How can a small helical protein grip a surface that mixes greasy rings with charged side chains? Covering the rings sheds water favorably, but covering a charge is costly unless it finds a partner. That is the problem posed by this site on a peptidase C39 domain-containing protein from Candidatus Niyogibacteria. All structures and binding effects here are predictions; none of these binders has been made or tested.

Target sequence: MVPREAKTGFDSQHPDMKKLKIPYYRQETDYFCGPAALKMALEFFGKKVSQKKLAGLLKTNEKRGTLRRDMIKTARGFGLSARGFFGKNLDEVKKFLNTGNIAIVIFVEPSSEEDHYSVLAGVGRGCVVLNDPLSGKNFEIKEKDFIARWNKWNRWFMVIGRRAL

Starting minibinder, 80 residues: DEWLLARVREAKANVKDALKEFKAKGLGKKIAQAEKLLGKVEALEAKIKAGGLTKAQRAEYKEEIRNHKVTLDQIETSPD

Co-folded model of the target and the binder:
């Protein structure tokens, strides 16, 4: 078992690892991973909103959770740019992160083995770091394991930013 | 399998909702893609409804339902 490492604003142990400082919120119910992930992304851009209000806007449902199209529409409703992508590699996603954007992914989450929204906080040193609505702030997962789980959704992610995507 | 049947029926409903939207917008390519997907989802629903599924079949069909959800999102995300 590989020890989990804490993420800092600057990290001398991982000098090539880029990590974003993203506000953290645990999902309030077991089907609120979409609302929680979006709340974290919106608050990064200064848009404060509760998970309960987001669940209403997202039409979040206990049976189906939160649809990708509703995640994108709702982010745009807050005056931000948002766009979904498939099939890009982690280096391509990092380019979005390096230019002031937030990425939300779907992957098969290791503890629940369910399809799950998570906020990408960093990539490097053979690891992916997530602000995960279930697993916690700065949850670390080995890059190869993340990619295998992300591949189940054909590497879907959405990008949220202030500028056109 | 009640759970599996519920999952495929959710997928079917989502494809039907998307198809209605594509028709309202006159998106011919997406209409064709969604109609093809609907046929696949309906065929899967029929297999699940018939019952008698092995453990391996249940796992396979769960994965197939995920793949149909991904396909729908790819159709929705693609250029008009």
């Amino acid at each position: 078992m590989v020890p989990r490492e804490a993420k800092t604003g600057f990290d001398s142990q991982h000098p090539d690892m880029k990590k974003l400082k993203i506000p953290y919120y645990r999902q309030e119910t077991d089907y609120f991973c979409g609302p929680a992930a979006l709340k974290m992304a919106l608050e990064f851009f200064g848009k404060k909103v509760s998970q309960k209000k987001l669940a209403g806007l997202l039409k979040t449902n206990e049976k189906r959770g939160t649809l990708r199209r509703d995640m994108i529409k709702t982010a745009r409703g807050f005056g931000l740019s948002a766009r979904g992508f498939f099939g890009k590699n982690l280096d391509e996603v990092k380019k979005f992160l390096n230019t002031g954007n937030i990425a939300i992914v779907i992957f098969v989450e290791p503890s629940s083995e369910e399809d799950h929204y998570s906020v990408l906080a960093g990539v490097g040193r053979g690891c992916v770091v997530l602000n995960d609505p279930l697993s916690g702030k700065n949850f670390e997962i080995k890059e190869k394991d993340f990619i295998a789980r992300w591949n189940k959704w054909n590497r879907w992610f959405m990008v949220i930013g202030r500028r056109a995507l | 399998d009640e759970w599996l049947l519920a999952r495929v029926r959710e997928a079917k409903a989502n494809v039907k909702d998307a198809l209605k939207e594509f028709k309202a917008k006159g998106l011919g390519k997406k209409i064709a893609q969604a109609e093809k997907l609907l046929g696949k989802v309906e065929a899967l629903e029929a297999k699940i409804k018939a019952g008698g599924l092995t453990k391996a079949q249940r796992a396979e069909y769960k994965e197939e339902i995920r793949n149909h959800k991904v396909t729908l999102d790819q159709i929705e995300t693609s250029p008009d």

The starting design is the first running best, and it rests mainly on its third helix. Residues belong to the binder unless marked as the target's.

## Variant 1

Problem: Asn14, in helix 1, grazes target Arg64 and Leu67. What does changing it to Ala do?

Solution: The variant ranks worse, and the model cannot place it confidently. A methyl group may be too short to reach this target loop.

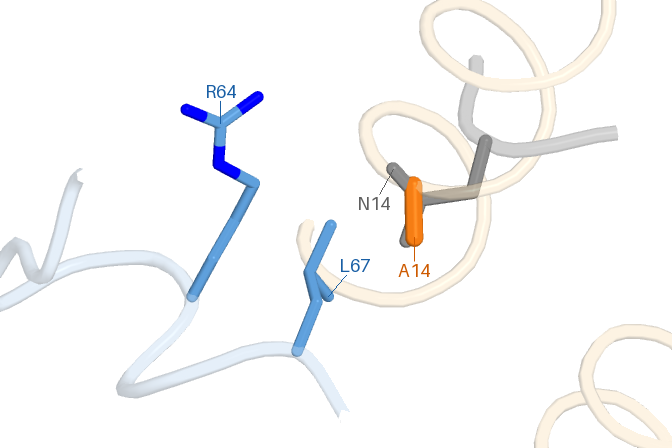
Asn14 to Ala near target Arg64 and Leu67, with the old side chain gray, the new one orange and target residues blue. Here and below, any dashes link polar atoms that lie close in one sampled model; some don't hold up in repeat predictions, and the text doesn't count them.

## Variant 2

Problem: Glu10, in helix 1, brushes target Lys63 and Arg64. Arg66, in helix 3, forms a salt bridge with target Asp115 and lies against target Lys152 and Trp153. What follows from Glu10 to Gly with Arg66 to Tyr?

Solution: Binding becomes far less likely, by the model, and no reliable pose emerges. Gly tends to loosen helices and Tyr cannot form the salt bridge, so either edit could contribute.

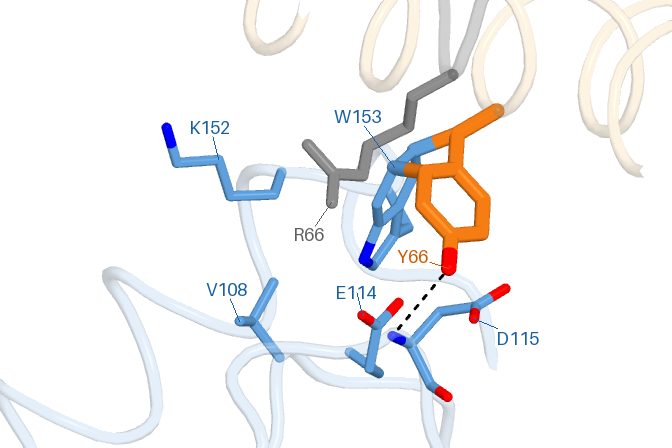
Arg66 to Tyr near target Asp115, Lys152 and Trp153.

## Variant 3

Problem: Val70, in helix 3, sits against target Trp153 and Asn154. How does Val70 to Ile fare?

Solution: It ranks about the same, so Val stays. Ile keeps those contacts and also reaches target Phe86, apparently with little benefit.

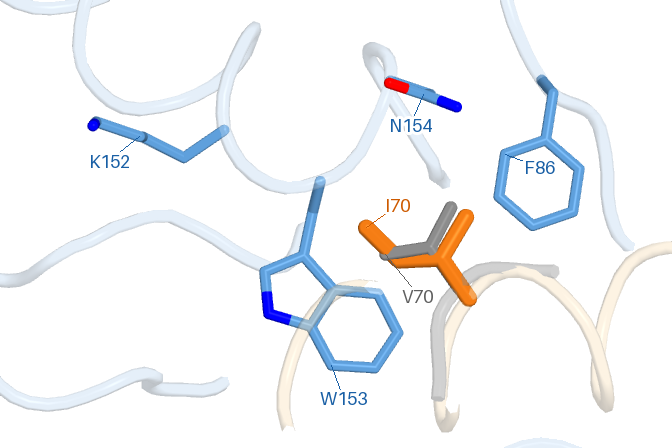
Val70 to Ile near target Phe86, Trp153 and Asn154.

## Variant 4

Problem: Glu63, in helix 3, makes a salt bridge with target Lys152. What about Glu63 to Tyr?

Solution: The edit is predicted to destabilize the complex greatly, leaving its arrangement uncertain. A bulky neutral ring is probably a poor partner for the lysine's charge.

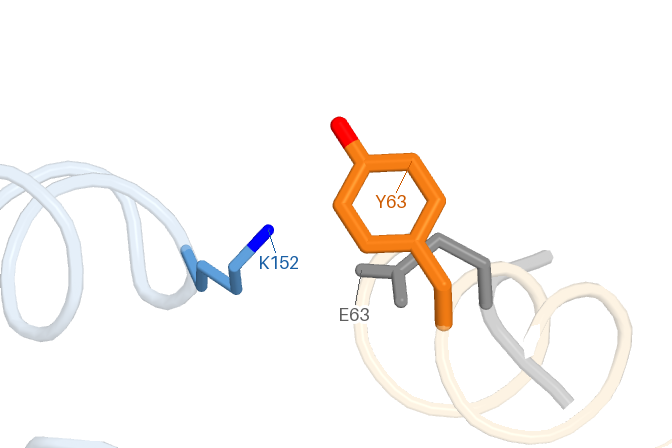
Glu63 to Tyr near target Lys152.

## Variant 5

Problem: Arg66 pairs with target Asp115, while Glu76, further along helix 3, packs and pairs with target Arg69. What if Arg66 goes to Tyr and Glu76 to Leu?

Solution: This variant ranks far worse and has no trustworthy pose. Neither replacement can form a salt bridge, a plausible cause, though their effects cannot be separated.

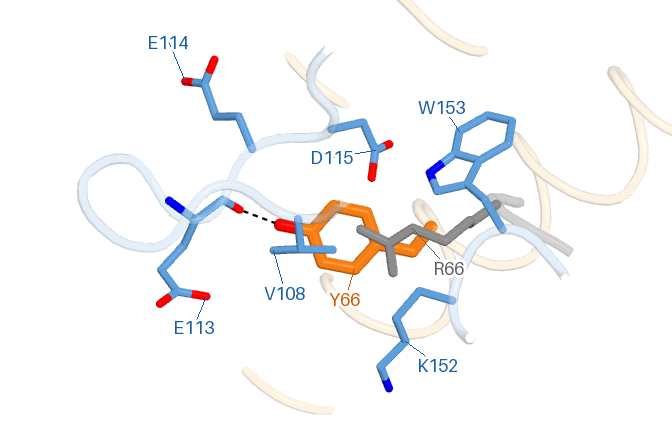
Arg66 to Tyr near target Glu114, Asp115 and Trp153.

## Variant 6

Problem: Lys36, in helix 2, has no lasting contact with the target. What does Lys36 to Glu do?

Solution: The ranking is essentially unchanged, and Lys stays. Glu makes no steady contact either, so the reversed charge is probably too remote to matter.

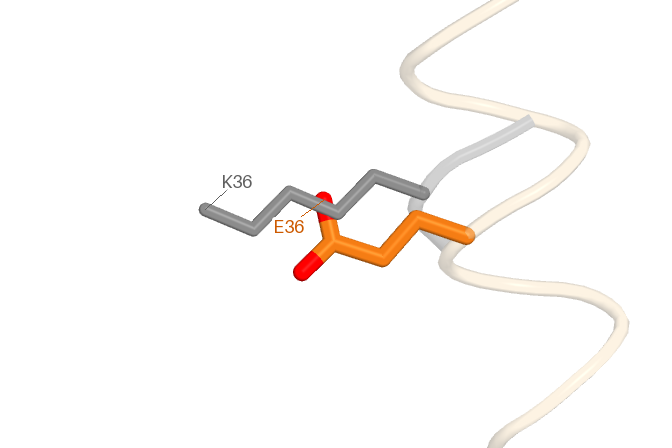
Lys36 to Glu, with no target residue close enough to draw.

## Variant 7

Problem: Arg7, in helix 1, also lacks a steady target contact. What happens with Arg7 to His?

Solution: By the model, this variant is less likely to bind, and its placement is uncertain. The contacts do not explain why, though a lost attraction to nearby target Glu114 is possible.

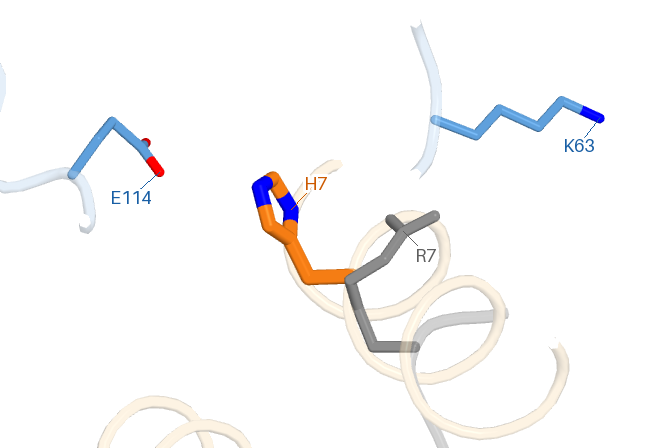
Arg7 to His near target Lys63 and Glu114.

## Variant 8

Problem: Arg66 touches target Asp115, Lys152 and Trp153. How does Arg66 to Val fare alone?

Solution: It ranks far worse, with no dependable pose. This single edit shows that the position matters in itself. Arg probably suits it by laying a long chain against the tryptophan while delivering a positive charge to the aspartate.

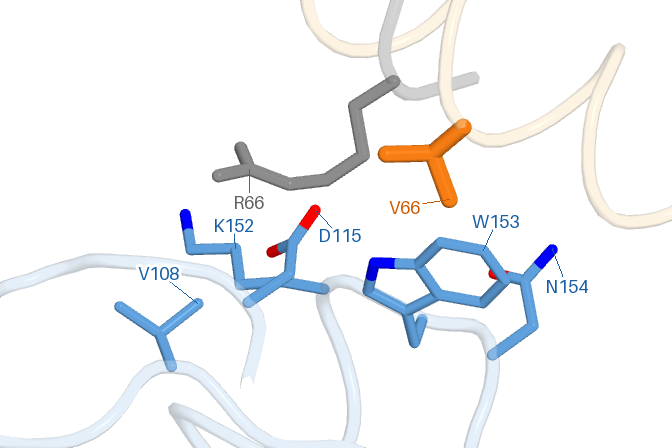
Arg66 to Val near target Asp115, Lys152 and Trp153.

## Variant 9

Problem: Arg7 has no steady partner, whereas Arg66 pairs with target Asp115. What comes of Arg7 to Lys with Arg66 to Glu?

Solution: Severe destabilization is predicted, and the binder finds no convincing placement. Glu66 would likely repel target Asp115, although Lys7 may share the blame.

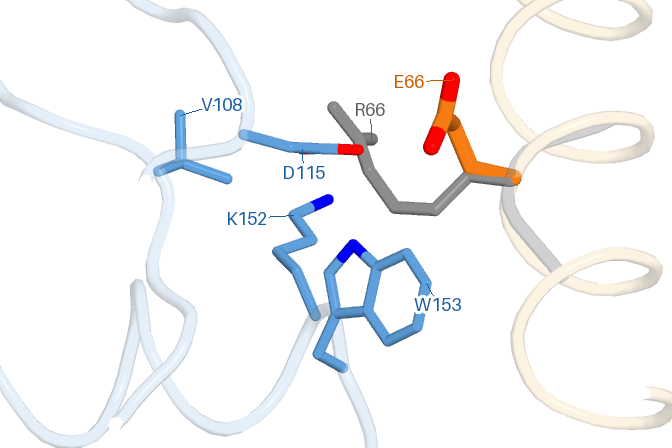
Arg66 to Glu, overlaid on the earlier design's pose, near target Asp115, Lys152 and Trp153.

## Variant 10

Problem: Arg7 holds no steady contact, and Glu10 just reaches target Lys63 and Arg64. What about Arg7 to Gln with Glu10 to Lys?

Solution: The pair ranks worse, and the pose is unresolved. Lys10 would bring positive charge toward a positive loop, but losing Arg7 could also account for the result.

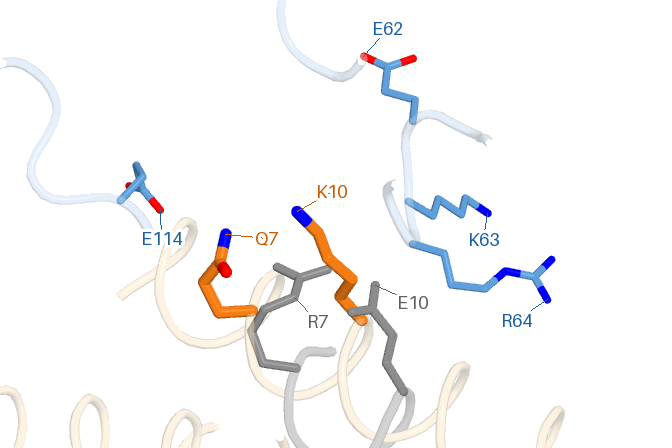
Glu10 to Lys and Arg7 to Gln near target Lys63, Arg64 and Glu114.

## Variant 11

Problem: In helix 3, Gln74 rests on target Phe86, and Glu76 pairs with target Arg69. What do Gln74 to Met and Glu76 to Asp do together?

Solution: They are predicted to stabilize the complex, and both enter the running best. Met74 still packs against Phe86, Asp76 keeps the packing and salt bridge with Arg69, and the binder's Asp73 gains a hydrogen bond to target Trp153. Nonpolar Met may suit the ring better than an amide does, but neither edit can be credited alone.

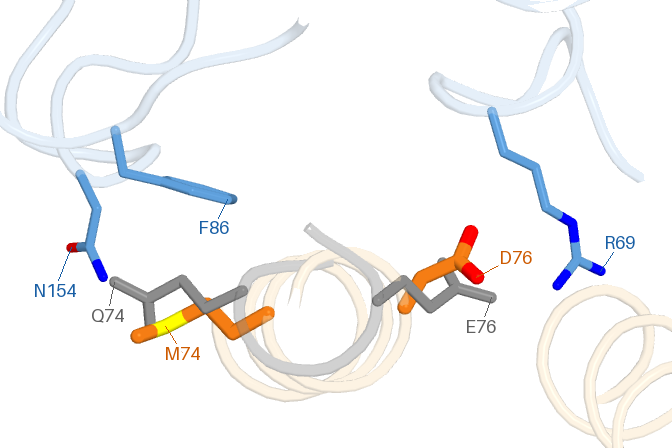
Gln74 to Met and Glu76 to Asp near target Arg69 and Phe86.

## Variant 12

Problem: In the new running best, Asn14 lies against target Arg64 and Leu67 and hydrogen-bonds to that arginine's backbone. How does Asn14 to Thr fare?

Solution: It ranks better and is carried forward. Thr14 touches only target Leu67, while Glu10 gains a salt bridge with target Arg64. Asp73 loses its new hydrogen bond, and Asp76 its packing on target Arg69. With such mixed changes the cause is unclear, but branched Thr may offer the leucine a surface that Ala could not.

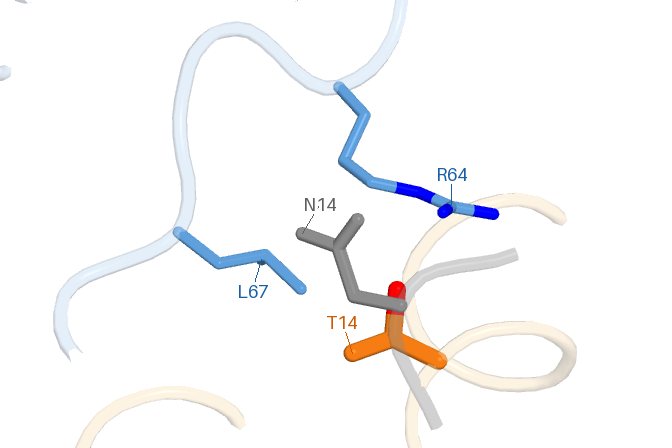
Asn14 to Thr near target Arg64 and Leu67.

## Variant 13

Problem: Thr77, near the end of helix 3, leans on target Phe86. What follows from Thr77 to Gln?

Solution: The model finds this variant more likely to bind, and it becomes the running best. Gln77 packs against target Ile72 and Phe86 and hydrogen-bonds to target Trp156, while Asp73 and Asp76 recover their lost contacts. Its length probably lets it cover nonpolar surface and still reach a polar partner.

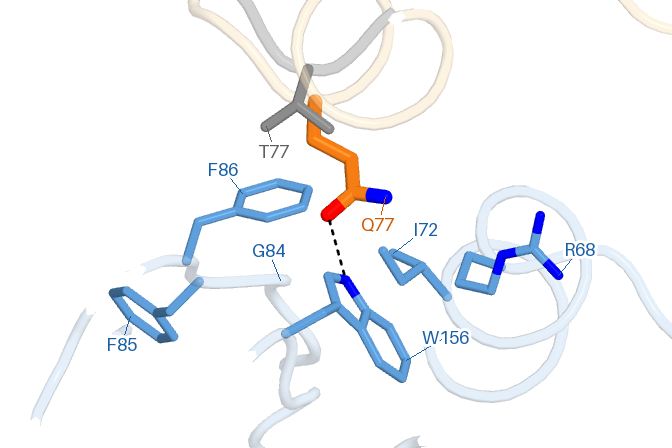
Thr77 to Gln near target Ile72, Phe86 and Trp156.

## Variant 14

Problem: Val70 now rests on target Trp153. What does Val70 to Ala do?

Solution: The edit is predicted to destabilize the complex, so Val remains. Ala still touches the ring but presumably covers less of it. Given the result with Ile, Val seems to supply enough bulk.

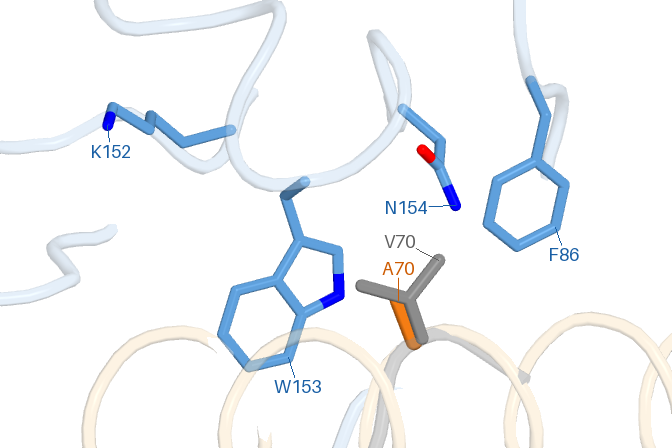
Val70 to Ala near target Phe86 and Trp153.

## Variant 15

Problem: Gln77 meets target Ile72, Phe86 and Trp156. What happens with Gln77 to Tyr?

Solution: The variant ranks far worse. Yet Tyr keeps those contacts, including the hydrogen bond, and adds packing on target Gly84 and Trp156. Elsewhere, Lys62 pairs with target Glu114 and Glu63 packs against target Lys152, but Asp73 loses its hydrogen bond and Asp76 its packing. The rigid ring may shift the helix out of its preferred seat.

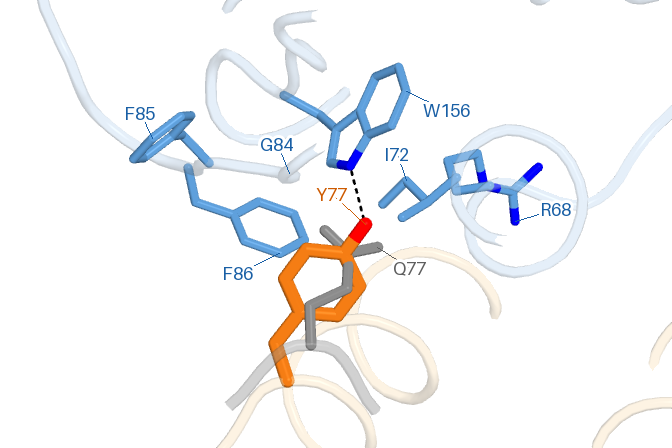
Gln77 to Tyr near target Ile72, Gly84, Phe86 and Trp156.

## Variant 16

Problem: Glu63 still pairs with target Lys152. How does Glu63 to Leu fare?

Solution: Binding is less likely, by the model. Leu makes no lasting target contact, and although Arg66 no longer sits close to that lysine's like charge, the relief seems not to repay the lost salt bridge. As with Tyr, the missing acid is the likely cause.

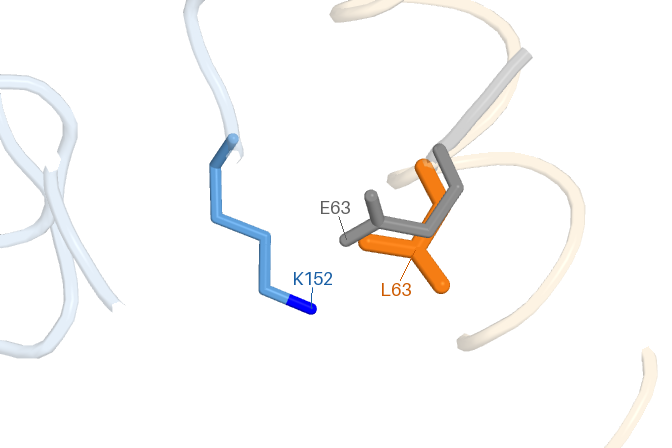
Glu63 to Leu near target Lys152.

## Variant 17

Problem: Lys62, in helix 3, skims target Glu113 and Glu114. Arg66 pairs with target Asp115 and packs against target Trp153 and the like-charged Lys152. What about Lys62 to Leu with Arg66 to Ile?

Solution: Strong destabilization is predicted. Leu62 has no steady contact, and Ile66 only grazes target Lys152. Glu63 loses its salt bridge, Asp73 its hydrogen bond, and Gln77 its packing on target Ile72. New contacts, including a salt bridge from Asp17 to target Arg64, apparently fail to compensate. Losing Arg66 is the likelier cause, given the Val result, though Leu62 may contribute.

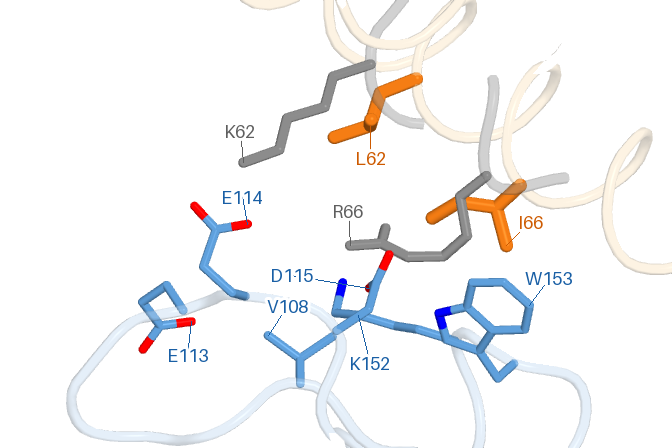
Arg66 to Ile and Lys62 to Leu near target Glu113, Glu114, Asp115 and Lys152.

## What the target wants

The overall best is variant 13, carrying Asn14 to Thr, Gln74 to Met, Glu76 to Asp and Thr77 to Gln. It ranks far better than the start, and its interface is predicted with confidence.

Final sequence: DEWLLARVREAKATVKDALKEFKAKGLGKKIAQAEKLLGKVEALEAKIKAGGLTKAQRAEYKEEIRNHKVTLDMIDQSPD

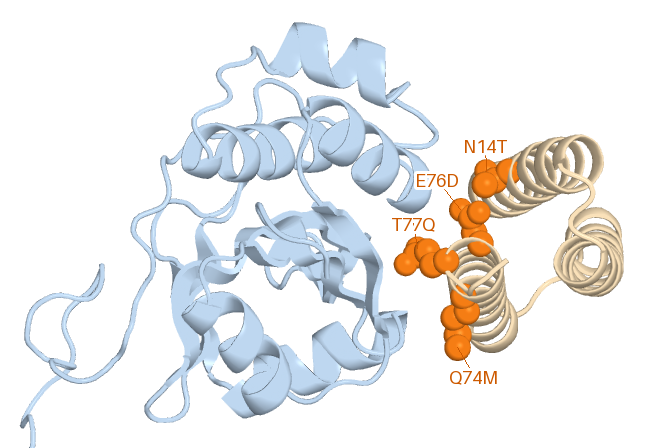
The final complex, with the target pale blue, the binder pale orange and side chains that differ from the start as orange spheres.

The predictions favor a helix that covers the target's aromatic rings and pairs with the charges around them. Lys69 and Val70 lie on target Trp153 and Met74 on target Phe86, with position 70 preferring Val or Ile to Ala. At 77, flexible Gln is favored for reaching target Ile72 and Trp156.

Among the charges, the model favors Arg66 for target Asp115 and Glu63 for target Lys152. Asp73 and Asp76 pair with target Arg68 and Arg69, though neither is tested alone. Helix 1 adds Thr14 against target Leu67, Glu10 against target Arg64, and salt bridges from Arg7 to target Glu114 and from Glu21 to target Arg69.

The predictions argue against replacing Arg66 or Arg7, removing the acid at 63, shrinking 14 or 70 to Ala, and putting Tyr at 77, where extra contact comes with a much worse ranking.